# Reading a nanobody's interface with a ubiquitin-like domain

The target, a ubiquitin-like domain-containing protein from Endopterygota: MIITLKNLQQQTFTIEIDPSKTVKDLKDKIEAQEKYPALHQKLIYAGKILVDDDPLTQYNIDEKKFIVVMVSKPKVAETSTSNTDDAAKERTRYF

The starting binder, a nanobody: QVQLQESGGGLVQAGGSLRLSCAASGSTFSINYYGWYRQAPGKEREQVAGIFSDGDTDYADSVKGRFTISRDNDTVYLQMNSLKPEDTAVYYCAAVEVESEYSDGPKKYWGQGTQVTVSS

Folding the sequences together gives this model.
């Protein structure tokens, strides 16, 4: 199935995954593709926070809808000499 | 529609404590996240602390060990201890509502802000 995800900045991306896989497997695919650390992902569908060990089929995901991804605090190697606002906005945009 | 109202800001001496409150009203059943943000003069707004509907929390490195976020139903608190002059900012409550249906995506709500001033 093809899952559409949206972040708080209204940016979208898609993940293709077997619906028999778990939410944890989905988070791992998101990390591989978008580089959001799986451990810091919160996935929300239809008002529910998706639980890592649950199969995706349990949530009755409609491919015409989207899952909201929120990334809590990512582990970013930050240097004190970095002065780009875009990098700072990228980190705060995850919340 | 969700409305957020902050309270508890004020003037405090360095090393002191304040507790901020954020009262959420309206259709709050779909809110999956509450956060506290702050904006100091001439700086970008930054996340301070957040709490998810499952109870999970996160904190900015600059406040870990000093600030604690908590929630009781539709009221969110930020306990701020060991305050420093660099904590001086306008503090904002935010909420994220996730509806499954609309093309708009997740909805973010902001309070009007409460001033926190820490004098040395």
């Amino acid at each position: 199935m093809i899952i559409t995800l949206k972040n708080l900045q209204q940016q979208t991306f898609t993940i293709e995954i077997d619906p028999s896989k778990t939410v944890k497997d989905l988070k791992d695919k998101i990390e591989a593709q978008e580089k959001y650390p799986a451990l810091h992902q919160k996935l929300i569908y239809a008002g529910k926070i998706l639980v890592d060990d649950d199969p995706l089929t349990q949530y009755n995901i409609d491919e015409k809808k989207f899952i909201v991804v929120m990334v809590s605090k990512p582990k970013v190697a930050e240097t004190s000499t970095s002065n780009t606002d875009d990098a700072a906005k990228e980190r705060t945009r995850y919340f | 529609q969700v409305q957020l109202q902050e309270s508890g800001g004020g003037l405090v001496q360095a090393g002191g404590s304040l507790r901020l409150s954020c009262a959420a009203s309206g259709s709050t059943f779909s809110i999956n996240y509450y956060g506290w943000y702050r904006q100091a003069p001439g700086k970008e707004r930054e996340q301070v602390a957040g709490i998810f509907s499952d109870g999970d929390t996160d904190y900015a490195d600059s406040v870990k060990g000093r600030f604690t976020i908590s929630r009781d139903n539709d009221t969110v608190y930020l306990q701020m201890n060991s305050l420093k002059p660099e904590d001086t900012a306008v503090y904002y409550c935010a909420a994220v509502e996730v509806e499954s249906e609309y093309s708009d995506g997740p909805k973010k709500y902001w309070g009007q802000g409460t001033q926190v001033t820490v004098s040395s």

The site centers on the target's hydrophobic L8, I44, V68 and M70. Around them lie its K42, its Y45–I49 and K65–F66 loops, and F95 at the chain's end. The nanobody meets this surface with all three CDR loops and some framework. Numbering is sequential along each chain, not by an antibody scheme.

Every structure and binding change here is computed, not measured. Each step mutates the working design, the best so far.

## CDR3 and the aromatics of CDR1 and CDR2

Q: Binder S100 rests on target A46, while binder K108 has no steady contact. Would S100->P + K108->R tighten or loosen the grip?

A: Tighten it, the prediction says. P100 keeps A46 and adds a backbone hydrogen bond to target K65, and R108 reaches target L8. Proline may steady the loop, though either mutation could be responsible. Both enter the working design.

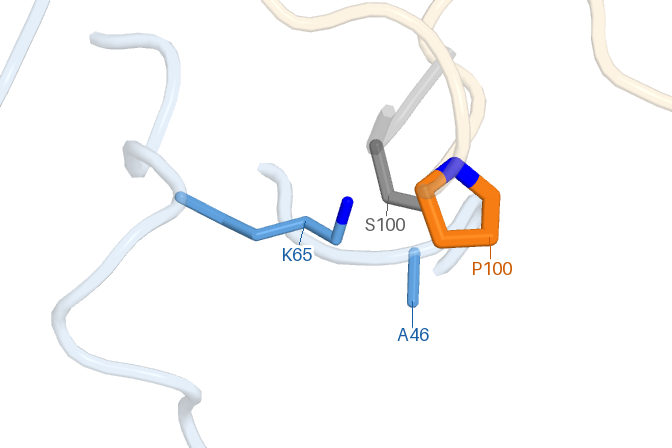
S100->P beside target A46 and K65, with the old side chain gray, the new one orange and target residues blue. The close-ups each come from a single predicted structure, whose polar contacts are dashed; the text goes by what most predictions agree on, which may be fewer bonds.

Q: Binder F52 lies against target K42, I49 and M70. Binder P106 touches target L8 and V68, and its backbone bonds to Q10. True or false: F52->S + P106->V changes binding very little.

A: False; predicted binding deteriorates sharply. No reliable pose emerges. Serine probably leaves the ring's space unfilled, but valine may also contribute.

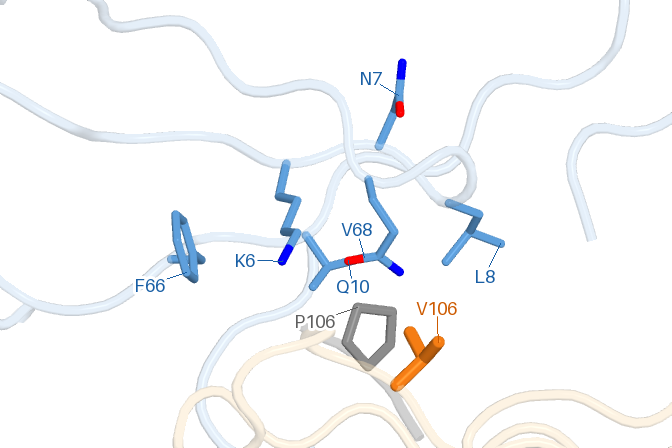
P106->V among target L8, Q10 and V68.

Q: Binder S103 only grazes target F66. Is the binder improved by F52->L + S103->Y, which also replaces the ring on target K42, I49 and M70?

A: It appears not; modelled binding is far worse, with no dependable placement. Leucine may be a poor substitute for a flat ring, or tyrosine may crowd CDR3.

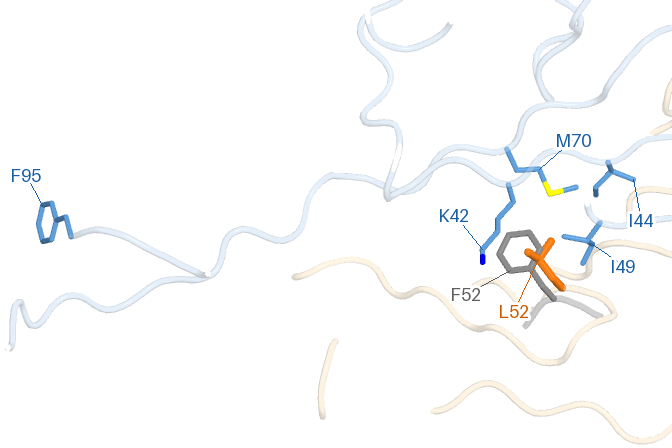
F52->L near target K42, I49 and M70.

Q: Binder E101 brushes target K65, and binder R108 leans on target L8. Does E101->D + R108->A strengthen binding?

A: No, computed binding gets weaker. D101 still just brushes K65, while A108 trades L8 for target F95. Losing arginine's reach is the likelier cost.

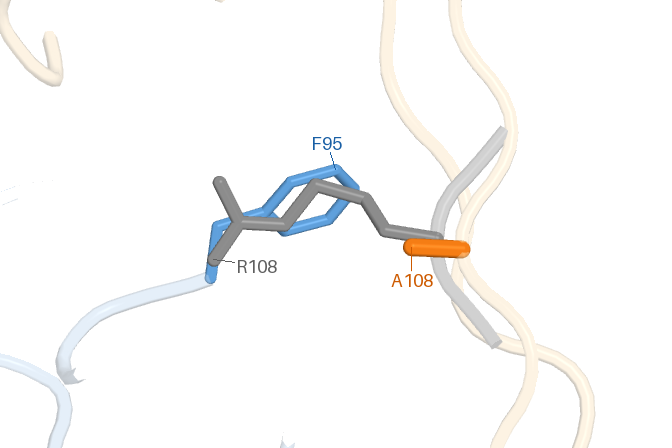
R108->A near target F95, with the old binder overlaid on the new pose.

Q: Binder Y33 covers target M70. Binder D54 forms a salt bridge with target K42 and touches I49. Might Y33->R + D54->A be expected to bind more poorly?

A: Yes, much poorer binding is expected, and the pose is unresolved. Placing a charge beside methionine and removing a salt bridge could each hurt.

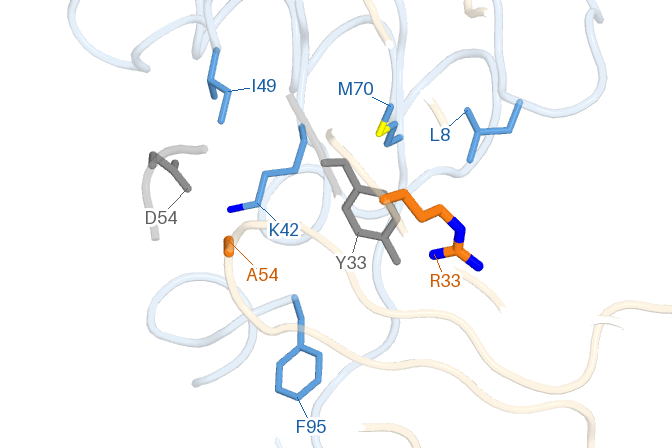
Y33->R + D54->A near target K42, I49 and M70.

## The CDR3 tip and the hydrophobic patch

Q: Binder E101 and Y102 only skim target K65 and F66, respectively. Would E101->D + Y102->N tighten or loosen the grip?

A: Tighten it, by the model's estimate. D101 gains a backbone hydrogen bond to K65. N102 touches target Y45 and hydrogen-bonds to the backbone of I44, A46 and F66. A small amide seems suited to this exposed backbone. Both mutations carry forward.

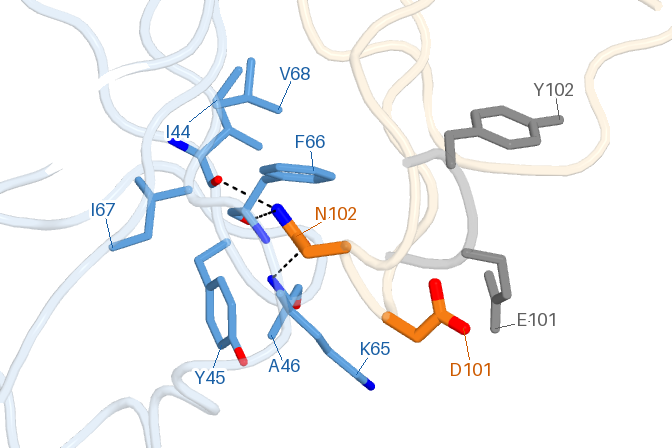
E101->D + Y102->N by target I44, A46, K65 and F66, with the old binder overlaid on the new pose.

Q: Binder Y33 now touches target M70 and F95, and binder G105 grazes target K6 and Q10. True or false: Y33->A + G105->E changes binding very little.

A: False; predicted binding deteriorates. A33 keeps both neighbors but presumably covers less of them. E105 meets Q10, though it may strain a turn that suits glycine.

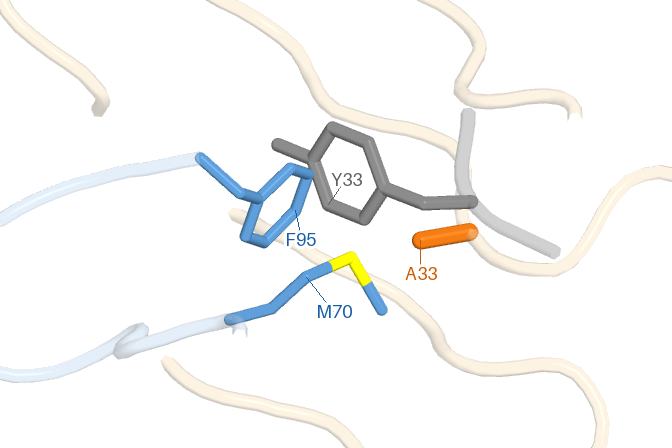
Y33->A beside target M70 and F95.

Q: Binder D54 pairs with target K42, and binder N102 bonds to the backbone of target I44, A46 and F66. Is the binder improved by D54->Y + N102->W?

A: It appears not; predicted binding falls steeply, and no convincing complex forms. Bulky rings replace small polar groups, probably disrupting the bonds at one or both positions.

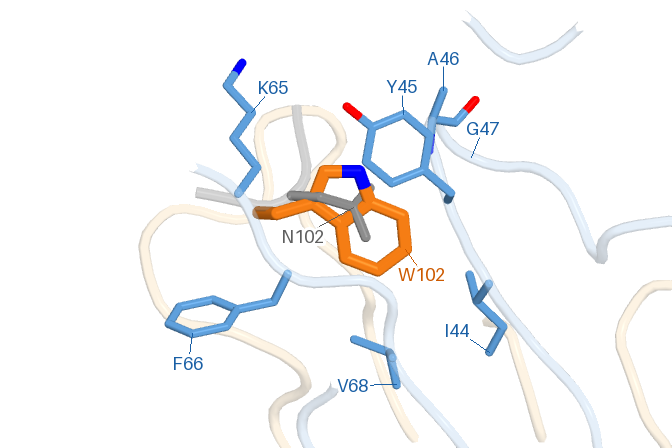
N102->W near target I44, A46 and F66, with the variant overlaid on the earlier pose.

Q: Binder F52 contacts target K42, I49, M70 and now F95. Binder P100 shares a backbone hydrogen bond with target A46. Does F52->M + P100->D strengthen binding?

A: No, modelled binding gets weaker. M52 keeps the same neighbors, but D100 hardly reaches target A46 and G47. Both replacements are more flexible, which may be the cost.

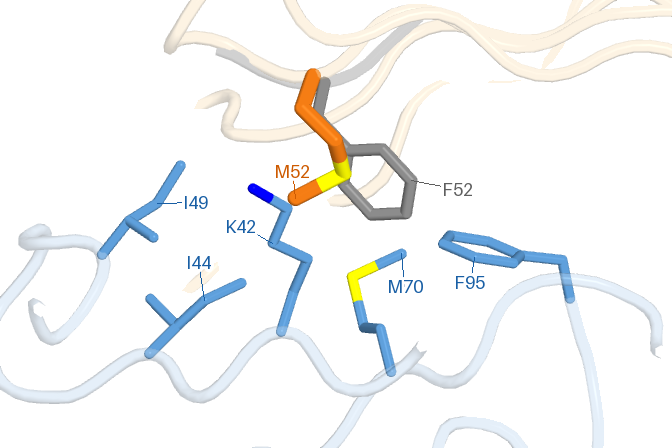
F52->M among target K42, I49, M70 and F95.

Q: Binder Y33 touches target M70 and F95, and binder V98 sits on target I44 and V68. Might Y33->N + V98->F be expected to bind more poorly?

A: Yes, far poorer binding is expected. N33 loses F95. F98 reaches M70 too, but the CDR3 tip loses backbone bonds to target K65 and F66, perhaps because the ring props it away.

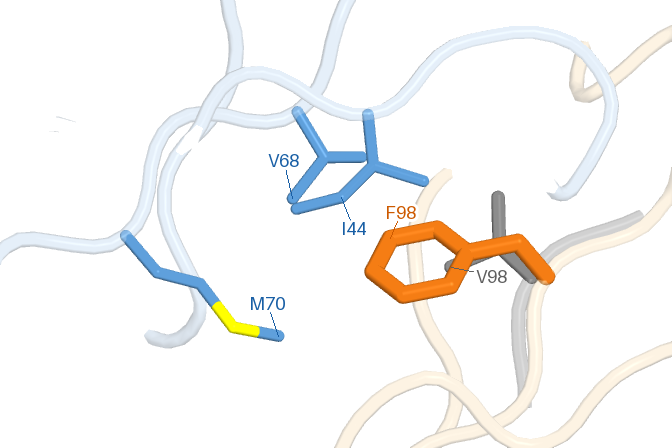
V98->F against target I44, V68 and M70.

Q: Binder N102 bonds to the backbone of target I44, A46 and F66, while binder K107 has no lasting contact. Would N102->Y + K107->R tighten or loosen the grip?

A: Loosen it, according to the prediction. Y102 lies against target Y45, A46 and F66 but keeps only the bond to A46. R107 remains uninvolved, which suggests that asparagine's hydrogen bonds are what is missed.

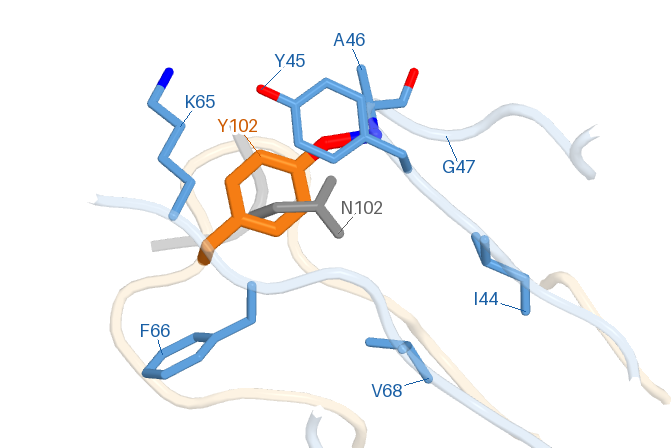
N102->Y beside target I44, Y45, A46 and F66.

Q: Binder N32 touches target I44, and binder D101 has a backbone bond to target K65. True or false: N32->R + D101->W changes binding very little.

A: False; computed binding deteriorates. R32 adds a bond to target G47's backbone, but W101 finds no steady partner and binder N102 loses its bonds to I44 and A46. Disturbing the tip plausibly outweighs the gain.

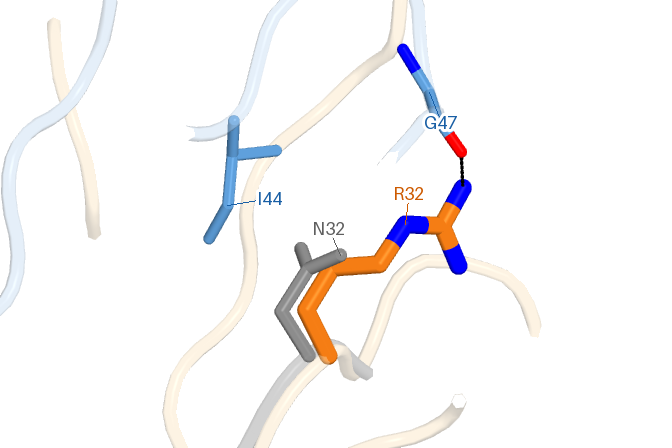
N32->R beside target I44 and G47.

Q: Binder V98 rests on target I44 and V68, and binder R108 now bonds to target F95's backbone. Is the binder improved by V98->I + R108->K?

A: It appears not; predicted binding worsens. I98 keeps the same partners, but binder N32 leaves I44 and K108 scarcely touches F95. Isoleucine may be too large, or lysine a poorer hydrogen-bond donor here.

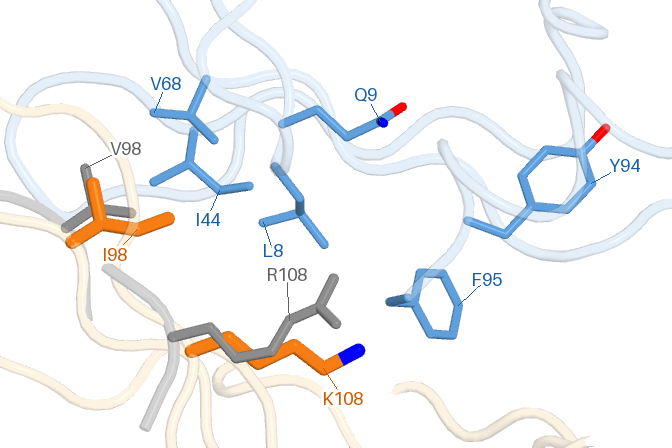
V98->I + R108->K near target L8, I44, V68 and F95.

## CDR2 and the far side of CDR3

Q: Binder Y59 has no steady contact, and binder S103 skims target F66. Does Y59->G + S103->D strengthen binding?

A: No, modelled binding gets weaker. Yet D103 gains a salt bridge to target K65, and G59 brushes target K73. The contacts do not explain the decline.

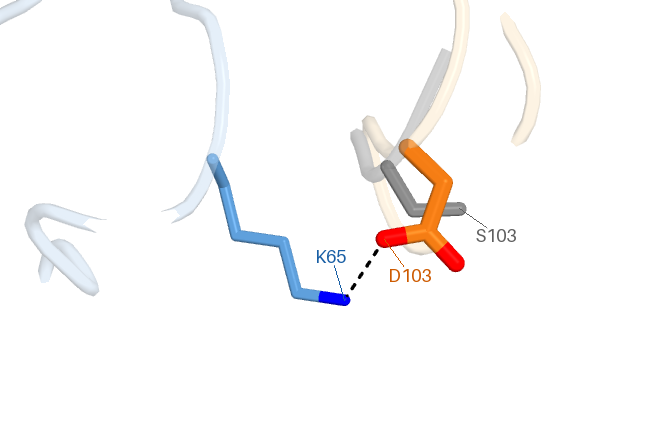
S103->D beside target K65.

Q: Binder F52 sits among target K42, I49, M70 and F95, and binder G105 grazes target K6 and Q10. Might F52->I + G105->V be expected to bind more poorly?

A: Yes, much poorer binding is expected, without a trustworthy pose. Branched side chains may suit neither the ring's slot nor the glycine's turn.

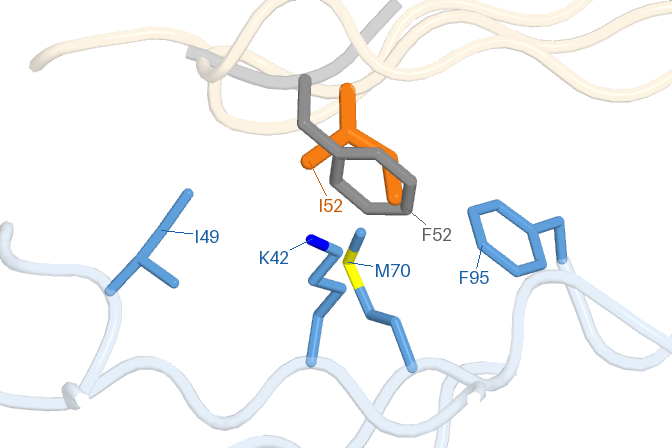
F52->I among target K42, I49, M70 and F95.

Q: Binder G105 lies near target K6 and Q10, and binder R108 bonds to target F95's backbone. Would G105->H + R108->G tighten or loosen the grip?

A: Loosen it greatly, the model predicts. H105 hydrogen-bonds to Q10, but G108 loses the bond to F95, which leaves binder F52 for A94, V96 and W110. Arginine may help position the target's tail, or glycine at 105 may matter.

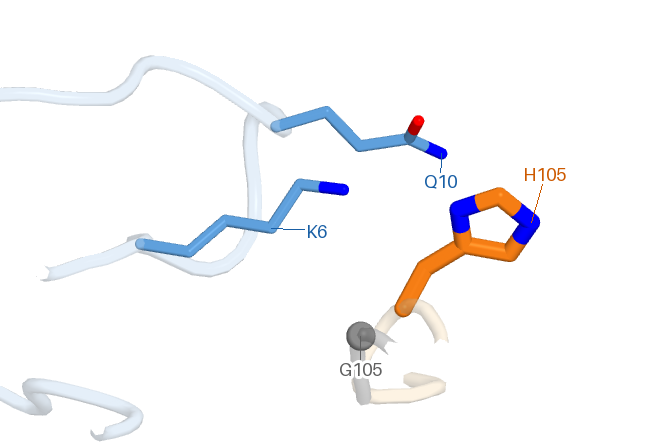
G105->H beside target K6 and Q10.

Q: Binder S103 brushes target F66. Binder P106 touches target N7, L8 and V68, with a backbone bond to Q10. True or false: S103->P + P106->Y changes binding very little.

A: False; predicted binding improves. Y106 lies against L8, Q10 and V68 and hydrogen-bonds to Q10 and L8's backbone, while P103 still only brushes F66. The pose shifts: binder N32 and V98 bond to target G47's backbone, and the tip gives up some bonds. Tyrosine's ring and hydroxyl likely suit this partly polar edge, though proline may help shape the loop. Both join the working design.

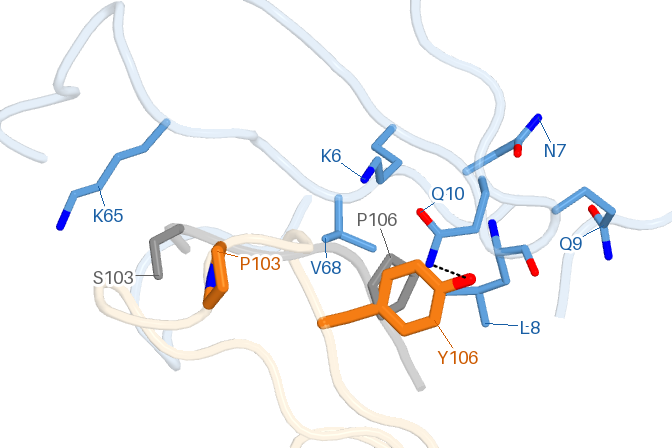
S103->P + P106->Y near target L8, Q10, K65 and V68.

Q: Binder S30 has no steady contact, while binder Y106 touches target V68 and bonds to L8 and Q10. Is the binder improved by S30->H + Y106->W?

A: It appears not; computed binding worsens. H30 just reaches target G47. W106 keeps the packing but exchanges both bonds for one to target N7's backbone, so tyrosine's hydroxyl may matter more than ring size.

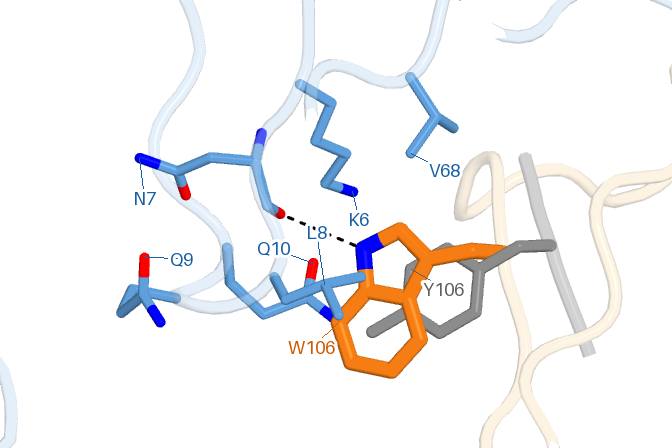
Y106->W among target N7, L8, Q10 and V68.

Q: Binder D56 forms a salt bridge with target K42, and binder R108 bonds to the backbone of target L8 and F95. Does D56->V + R108->Y strengthen binding?

A: No, predicted binding gets far weaker. V56 still touches K42 and Y108 touches L8, but the salt bridge and both hydrogen bonds vanish. Packing alone seems unable to replace them.

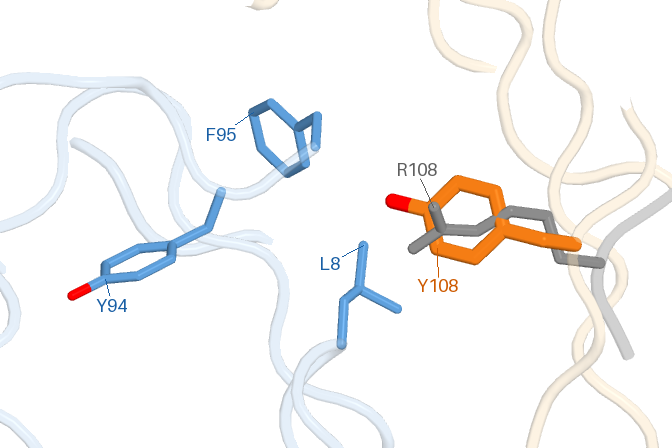
R108->Y near target L8 and F95.

## The whole interface

The best design carries S100->P + E101->D + Y102->N + S103->P + P106->Y + K108->R. It is predicted to bind far better than the start, with moderate confidence in its interface.

Its sequence: QVQLQESGGGLVQAGGSLRLSCAASGSTFSINYYGWYRQAPGKEREQVAGIFSDGDTDYADSVKGRFTISRDNDTVYLQMNSLKPEDTAVYYCAAVEVEPDNPDGYKRYWGQGTQVTVSS

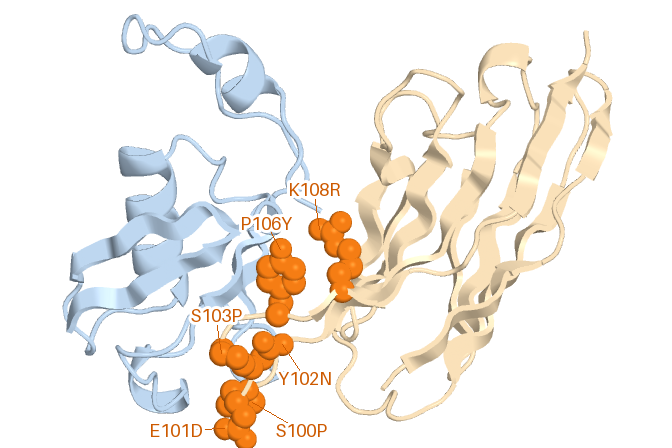
The final complex, with the target pale blue, the binder pale orange and the changed side chains as orange spheres.

Mutations always came in pairs, so individual preferences are inferred. The predictions favor aromatic binder residues Y33 and F52 over target M70 and F95, a compact V98 on target I44 and V68, and acidic D54 and D56 beside target K42. Around target L8, they favor side chains that both pack and hydrogen-bond: Y106, which also reaches target Q10, and R108, which also holds target F95's backbone.

At the CDR3 tip, they favor P100 on target A46, D101 in its final salt bridge with target K65, and G105 left unchanged. Binder N102 fares better than rings there, although it has no steady contact in the final pose.

The predictions argue against removing the aromatics or acids, enlarging V98 or replacing R108. An added hydrogen bond or salt bridge does not by itself bring better predicted binding.